Mutating a nanobody against a stress-response A/B barrel protein

The target is a stress-response A/B barrel domain-containing protein from an unclassified member of the Parcubacteria group. Its site is mostly helical, mixing hydrophobic side chains with charged lysines and aspartates.

Target sequence: MIIHVALFKWRSEAAPATIEKLINDIRGLKNKIPQIVDIYVGENFSKWAKEYTHAVVVTTRSREDLDAYRAHSDHKPIADLCDSLEADSIGFDFES

The binder is a nanobody (VHH) with this starting sequence: EVQLVESGGGLVQAGGSLRLSCVASGIPSDDSNMAWYRQPPGNERDWVATILDELAVKADSVKGRFTVSRDNAKNTLYLQMNSLEPEDTATYYCWDFQRFIWGQGTLVTVSS

Modelled complex:
Amino acid sequence: MIIHVALFKWRSEAAPATIEKLINDIRGLKNKIPQIVDIYVGENFSKWAKEYTHAVVVTTRSREDLDAYRAHSDHKPIADLCDSLEADSIGFDFES
Amino acid sequence: EVQLVESGGGLVQAGGSLRLSCVASGIPSDDSNMAWYRQPPGNERDWVATILDELAVKADSVKGRFTVSRDNAKNTLYLQMNSLEPEDTATYYCWDFQRFIWGQGTLVTVSS
């Protein structure tokens, strides 16, 4: 199982309501990209996350399926939107 | 039936202006995030601009020349394109983030 993790710190001009809508849009990927086994998206409640407020976790069966997820046409608008709103992000991929 | 229909494309001289429209039908007027993309001939779709409630974000290549806006009463997304260049030649698509649908596209050709 491949575990793809992204942690986000948002730009200050991105209002909380704007981020909430983005988070809901990201959850919608589950129904559009067959290579997704599971997707988890949420706001941090830990004091250990520094300034990163949200996480996206995507699971796929293989690295090939992760590559297919990243290349999917429905993923691109989501990725572009995240890139336009993020101040910083951390990506972390591992096998479990 | 839910669909997005782009219009307003055509042939224009470099330095000219066009306004594109994307009309949503079968969709209630709501605050869904929406975007414009463009696909130059023989290339992949490139992001142009996104509108999120009152915030608009744009690709650097169109900053200062293109403006995205929305009229919720008409359920319509607009792209105002000024100072057009031959490199802006593409099929322009709109996208609805909530419903994960593309429009059919409208062709913009900018001649030198």
């Amino acid at each position: 199982m491949i575990i793809h993790v992204a942690l986000f710190k948002w730009r200050s001009e991105a209002a909380p309501a704007t981020i909430e809508k983005l988070i809901n849009d990201i959850r919608g990927l589950k129904n559009k990209i067959p290579q997704i086994v599971d997707i988890y998206v949420g706001e941090n409640f830990s004091k250990w996350a520094k300034e990163y407020t949200h996480a996206v976790v995507v699971t796929t069966r293989s690295r090939e399926d992760l590559d297919a997820y990243r290349a999917h046409s429905d993923h691109k608008p989501i990725a572009d939107l995240c890139d336009s709103l993020e101040a910083d992000s951390i990506g972390f991929d591992f096998e479990s | 039936e839910v669909q997005l229909v782009e219009s307003g494309g055509g042939l224009v001289q470099a330095g000219g202006s066009l306004r594109l429209s994307c009309v949503a039908s079968g969709i209630p007027s709501d605050d869904s995030n929406m975007a414009w993309y463009r696909q130059p001939p023989g290339n992949e779709r490139d992001w142009v601009a996104t509108i999120l409630d009152e915030l608009a974000v744009k690709a650097d290549s169109v900053k200062g020349r293109f403006t995205v806006s929305r009229d919720n009463a008409k359920n319509t997304l607009y792209l105002q394109m000024n100072s057009l260049e031959p490199e802006d030649t593409a099929t322009y698509y709109c996208w609805d983030f909530q419903r994960f649908i593309w429009g059919q596209g409208t062709l913009v050709t900018v001649s030198s």

Every structure and binding outcome here is a computer prediction rather than a measurement. Residues are numbered sequentially along each chain, not by an antibody scheme. All mutations are in the binder, and each variant is built on and compared with the reference, meaning the best design so far.

1. Q: Is V57G together with F97M favourable or unfavourable for predicted binding?
A: Strongly unfavourable. In the reference, V57 in CDR2 rests against target S84, and F97 in CDR3 against target D25, P77, I78 and L81. The variant cannot be placed reliably on the target, and neither mutation can be blamed separately.

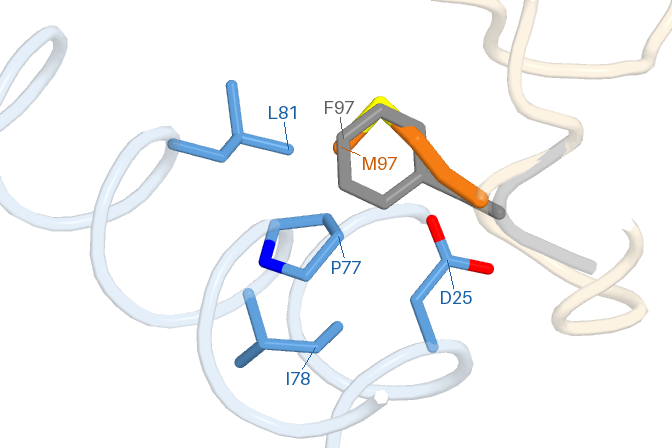
F97M overlaid on the reference pose near target D25, P77, I78 and L81, with the old side chain gray, the new one orange and target residues blue. Each close-up shows one of several predicted models, with close polar atoms joined by dashes; the text counts only contacts that most of the models share.

2. Q: Does N33I improve recognition of the target?
A: No, predicted recognition worsens greatly. N33 in CDR1 hydrogen-bonds to target D25, which an isoleucine side chain cannot do. No dependable binding arrangement emerges, perhaps because the carboxylate loses a polar partner.

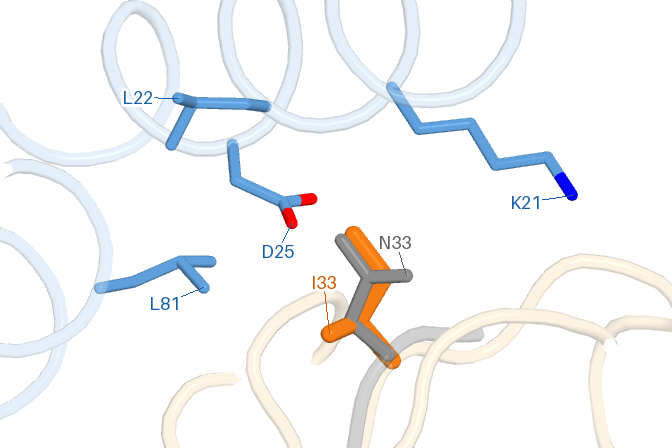
N33I overlaid on the reference pose, with target K21, L22, D25 and L81.

3. Q: Is the F97W variant a stronger or weaker binder than the reference?
A: It is predicted to be much weaker. Its placement is uncertain, but tryptophan may be too bulky for the space that phenylalanine fills beside target P77, I78 and L81.

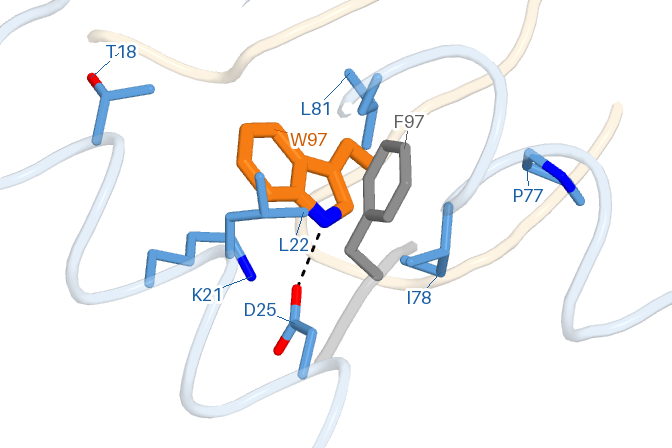
F97W among target residues including D25, P77, I78 and L81.

4. Q: Would the F97V variant bind better or worse than the reference?
A: Far worse, as modelled. Again no trustworthy pose appears. Valine is hydrophobic but short and branched, so it probably cannot cover the surface that the ring reaches.

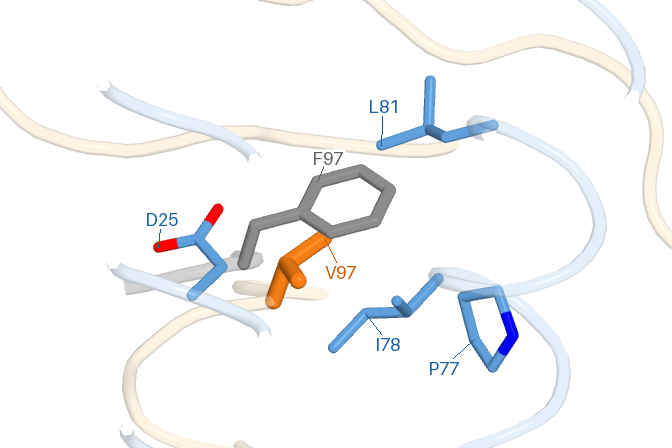
F97V with target D25, P77, I78 and L81.

5. Q: Is the T50H variant an improvement over the reference?
A: Yes, a predicted improvement. T50 in CDR2 only grazes target L81, whereas histidine lies against both D80 and L81. The larger polar ring seems to fill spare room, outweighing a lost contact between binder Y37 and target K76. T50H is carried forward.

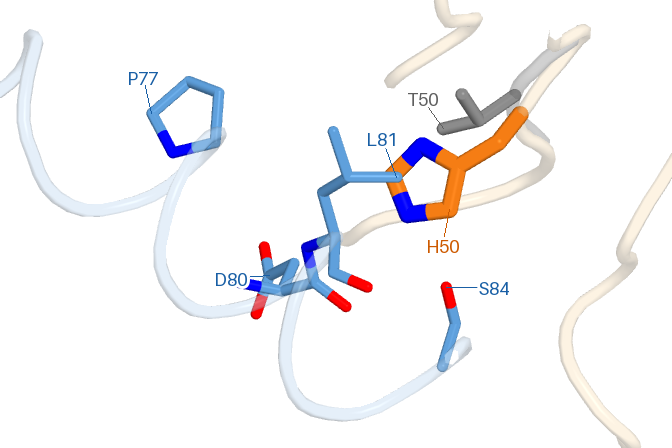
T50H with target P77, D80, L81 and S84.

6. Q: Does W95L help or harm binding?
A: It badly harms predicted binding. W95 in CDR3 lies against target D74 and P77, and with leucine the complex has no reliable pose. Aromatic faces stack well on proline, which may be what leucine fails to replace.

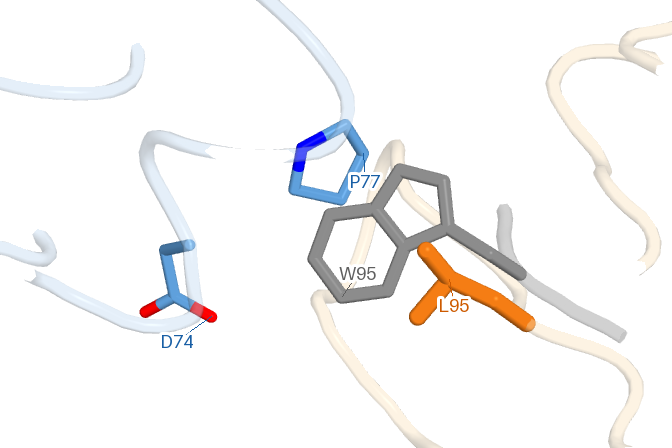
W95L with target D74 and P77.

7. Q: Is F100I favourable or unfavourable for binding?
A: Very unfavourable in the prediction. F100 in CDR3 spans target G28, L29, K32, D74 and I78, while isoleucine reaches only K32 and D74. A flat ring probably fits better over the space left by the target's glycine.

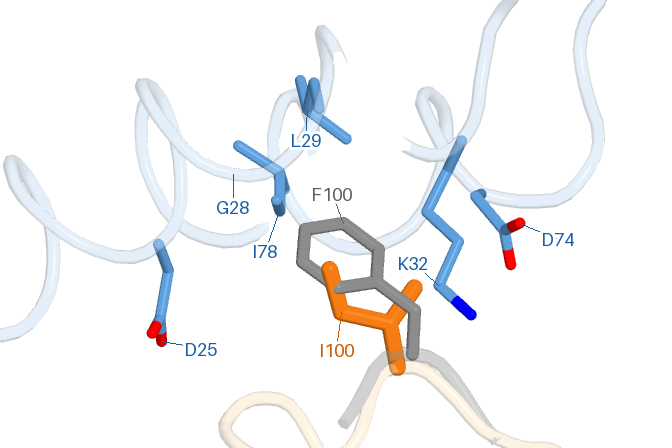
F100I with target D25, G28, L29, K32, D74 and I78.

8. Q: Does D31Y give better recognition of the target?
A: No, computed recognition worsens. D31 in CDR1 has a backbone hydrogen bond with target K21, whereas tyrosine makes no lasting contact. Binder F97 also loses touch with target D25. Removing a negative charge near the lysine may contribute.

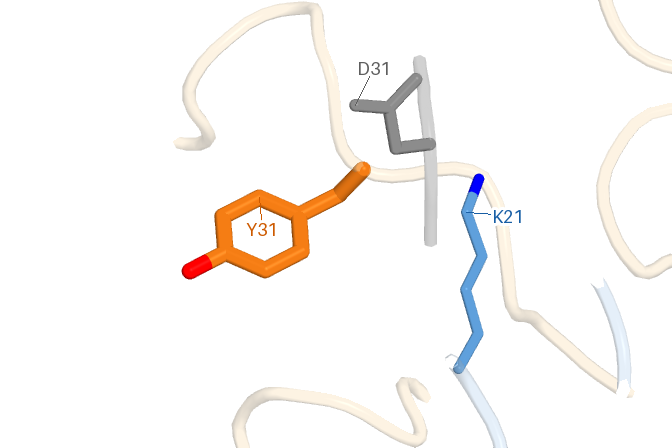
D31Y with target K21.

9. Q: Is the L52V variant a stronger or weaker binder than the reference?
A: Stronger, by prediction. Valine keeps this CDR2 position's contacts with target T18, L81 and L85, and neighbouring binder D53 now touches and hydrogen-bonds to T18. The shorter hydrophobic side chain may let the loop settle closer. L52V joins T50H in the reference.

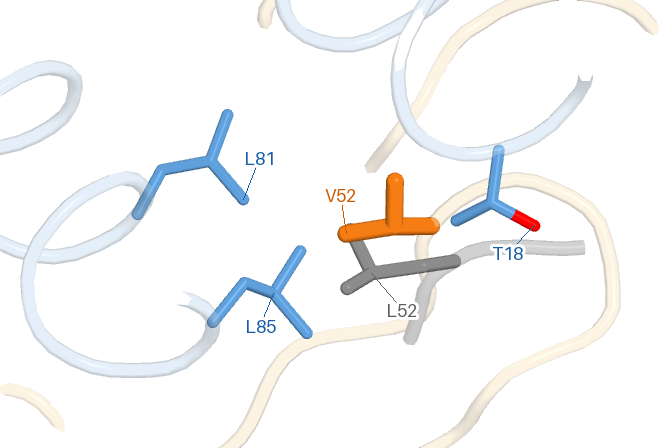
L52V with target T18, L81 and L85.

10. Q: Would the F97Y variant bind better or worse than the reference?
A: It is expected to bind far worse. Tyrosine keeps target P77 and L81 but loses D25 and I78. Binder F100 picks up target D25, while binder N33 loses its hydrogen bond there, and binder W47 and V52 part from target S84 and T18, respectively. In this sequence, the added hydroxyl appears to disturb the wider fit.

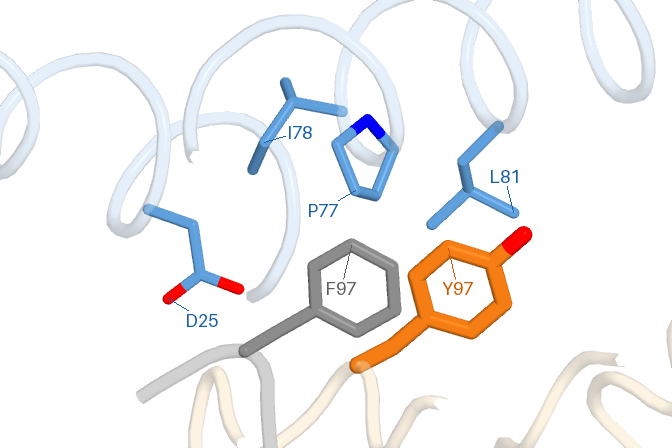
F97Y with target D25, P77, I78 and L81.

11. Q: Is the variant with P28L and F97Y an improvement over the reference?
A: No, it is a large predicted step backward. Binder position 28 in CDR1 has no persistent target contact as either residue. The pose shifts, Y97 keeps only target L81, and the other contact changes seen with F97Y alone recur. P28L offers no rescue.

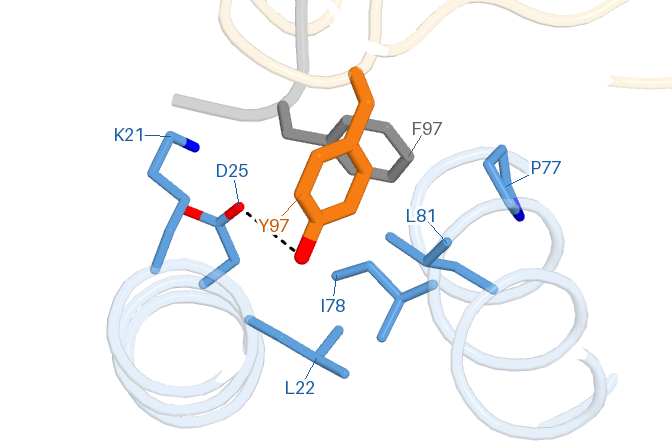
F97Y with target K21, L22, D25, P77, I78 and L81.

12. Q: Do N33S and F100L together help or harm binding?
A: They greatly harm modelled binding. Serine preserves the hydrogen bond to target D25. Leucine keeps target G28, L29 and K32 and adds a backbone hydrogen bond with K32, but gives up D74 and I78. Binder D31 gains a backbone hydrogen bond with target K21, while binder V52 loses target L85. The missing ring is a plausible cause, though the mutations are not tested separately.

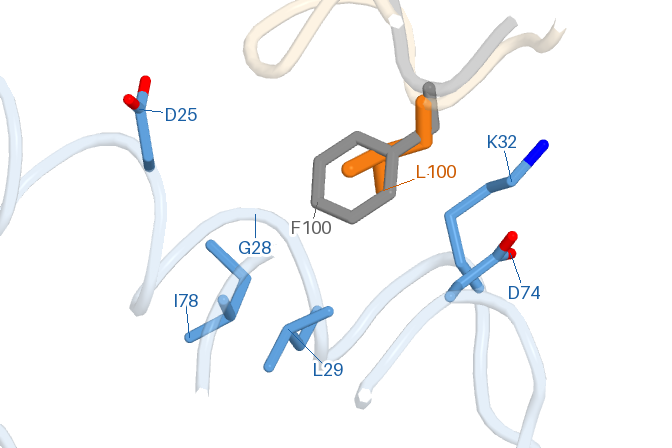
F100L with target D25, G28, L29, K32, D74 and I78.

13. Q: Is L55F favourable or unfavourable for binding?
A: Highly unfavourable, as computed. L55 in CDR2 touches target E13 and T18, and phenylalanine trades T18 for L85. Binder D31 gains a backbone hydrogen bond with target K21. These modest changes do not explain so large a drop.

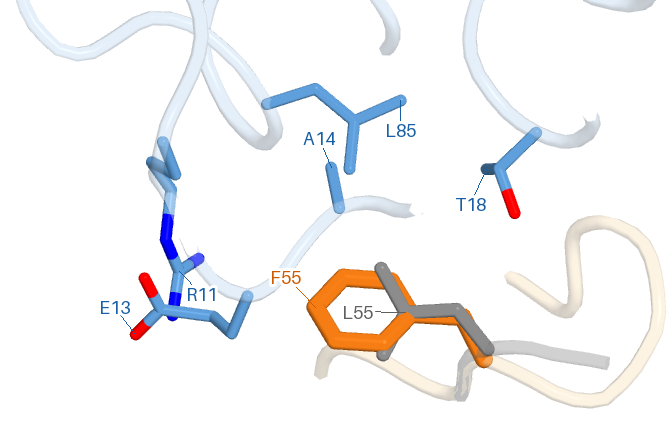
L55F with target R11, E13, A14, T18 and L85.

14. Q: Does Q98D improve recognition of the target?
A: No, predicted recognition falls sharply. Q98 in CDR3 just brushes target D25, so aspartate puts one negative charge beside another, and they probably repel. Binder N33 loses its hydrogen bond to D25, and binder W47 and V52 lose target S84 and L85, respectively. New contacts from binder Y37 to target K76 and binder F100 to target D25 do not compensate.

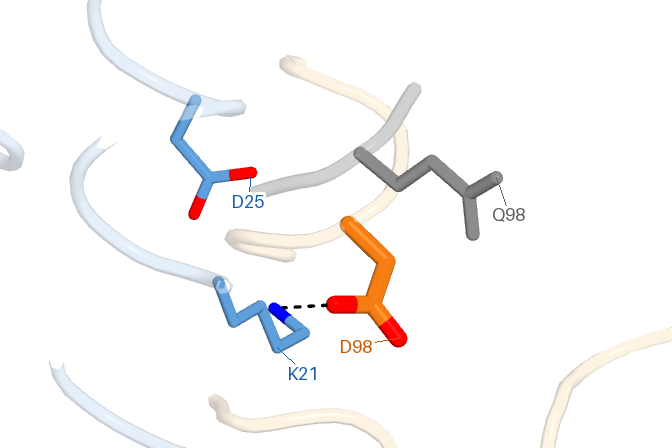
Q98D with target K21 and D25.

15. Q: Is the variant with D53N and F97Y a stronger or weaker binder than the reference?
A: Stronger, in the prediction. N53 in CDR2 stays against target T18 and K21, though without aspartate's hydrogen bond and salt bridge. Y97 meets target D25, P77 and L81 but not I78, and binder D31 gains a backbone hydrogen bond with target K21. F97Y alone fares far worse on this same reference, so its effect seems to depend on position 53. Perhaps releasing those polar links lets the binder accommodate the hydroxyl, but D53N alone is untested. Both mutations are carried forward.

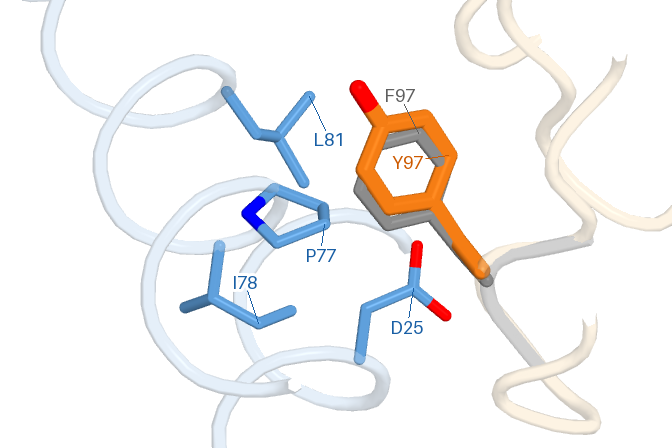
F97Y with target D25, P77, I78 and L81.

16. Q: Would the variant with N53H and R99P bind better or worse than the reference?
A: Worse, as modelled. Histidine loses target K21 and only skims T18, while proline in CDR3 drops arginine's faint contact with target K32. Binder D31 and N33 lose their hydrogen bonds with target K21 and D25, and binder V52 leaves target T18. Binder N33 gains target L81, and binder H50 gains packing against target D80 and S84. The lost polar links may matter more, and either mutation could be responsible.

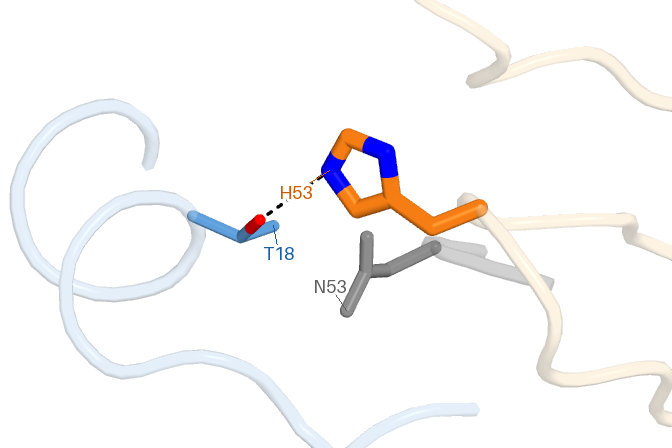
N53H with target T18, the reference binder overlaid on the variant's pose.

The best design overall is variant 15, which carries T50H, L52V, D53N and F97Y. It is predicted to bind far better than the starting design, with a confidently modelled interface.

Its sequence is: EVQLVESGGGLVQAGGSLRLSCVASGIPSDDSNMAWYRQPPGNERDWVAHIVNELAVKADSVKGRFTVSRDNAKNTLYLQMNSLEPEDTATYYCWDYQRFIWGQGTLVTVSS

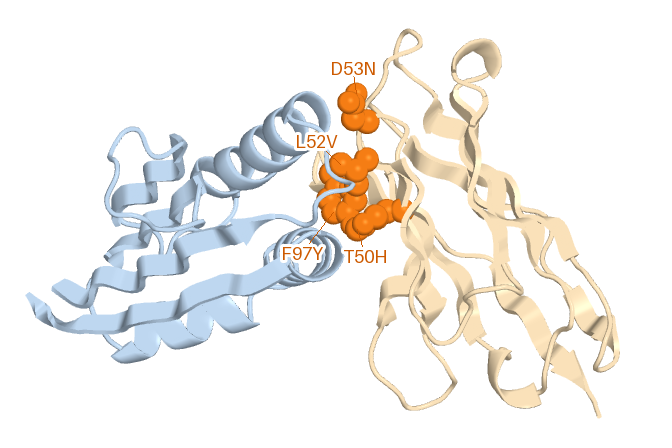
The whole final complex, with the target pale blue, the binder pale orange and the side chains that differ from the start as orange spheres.

The predictions favour a binder that lays aromatic CDR3 side chains across this target's helices: W95 on target P77, F100 over target G28, L29, K32, D74 and I78, and a single ring at position 97 against target D25, P77 and L81. That ring can be phenylalanine, or tyrosine when accompanied by binder N53. The binder's framework aromatics Y37, W47 and W102 extend the surface over target P77, D80 and S84, although no variant tests them.

In CDR2, the favoured residues are histidine at 50 beside target L81 and S84, a compact valine at 52 against target T18, L81 and L85, and leucine rather than phenylalanine at 55. In CDR1, they are aspartate at 31 for target K21 and a hydrogen-bond donor at 33 for target D25. The predictions argue against aliphatic replacements at binder positions 95, 97 and 100, tryptophan at 97, a hydrophobic residue at 33, and a negative charge at 98 next to target D25.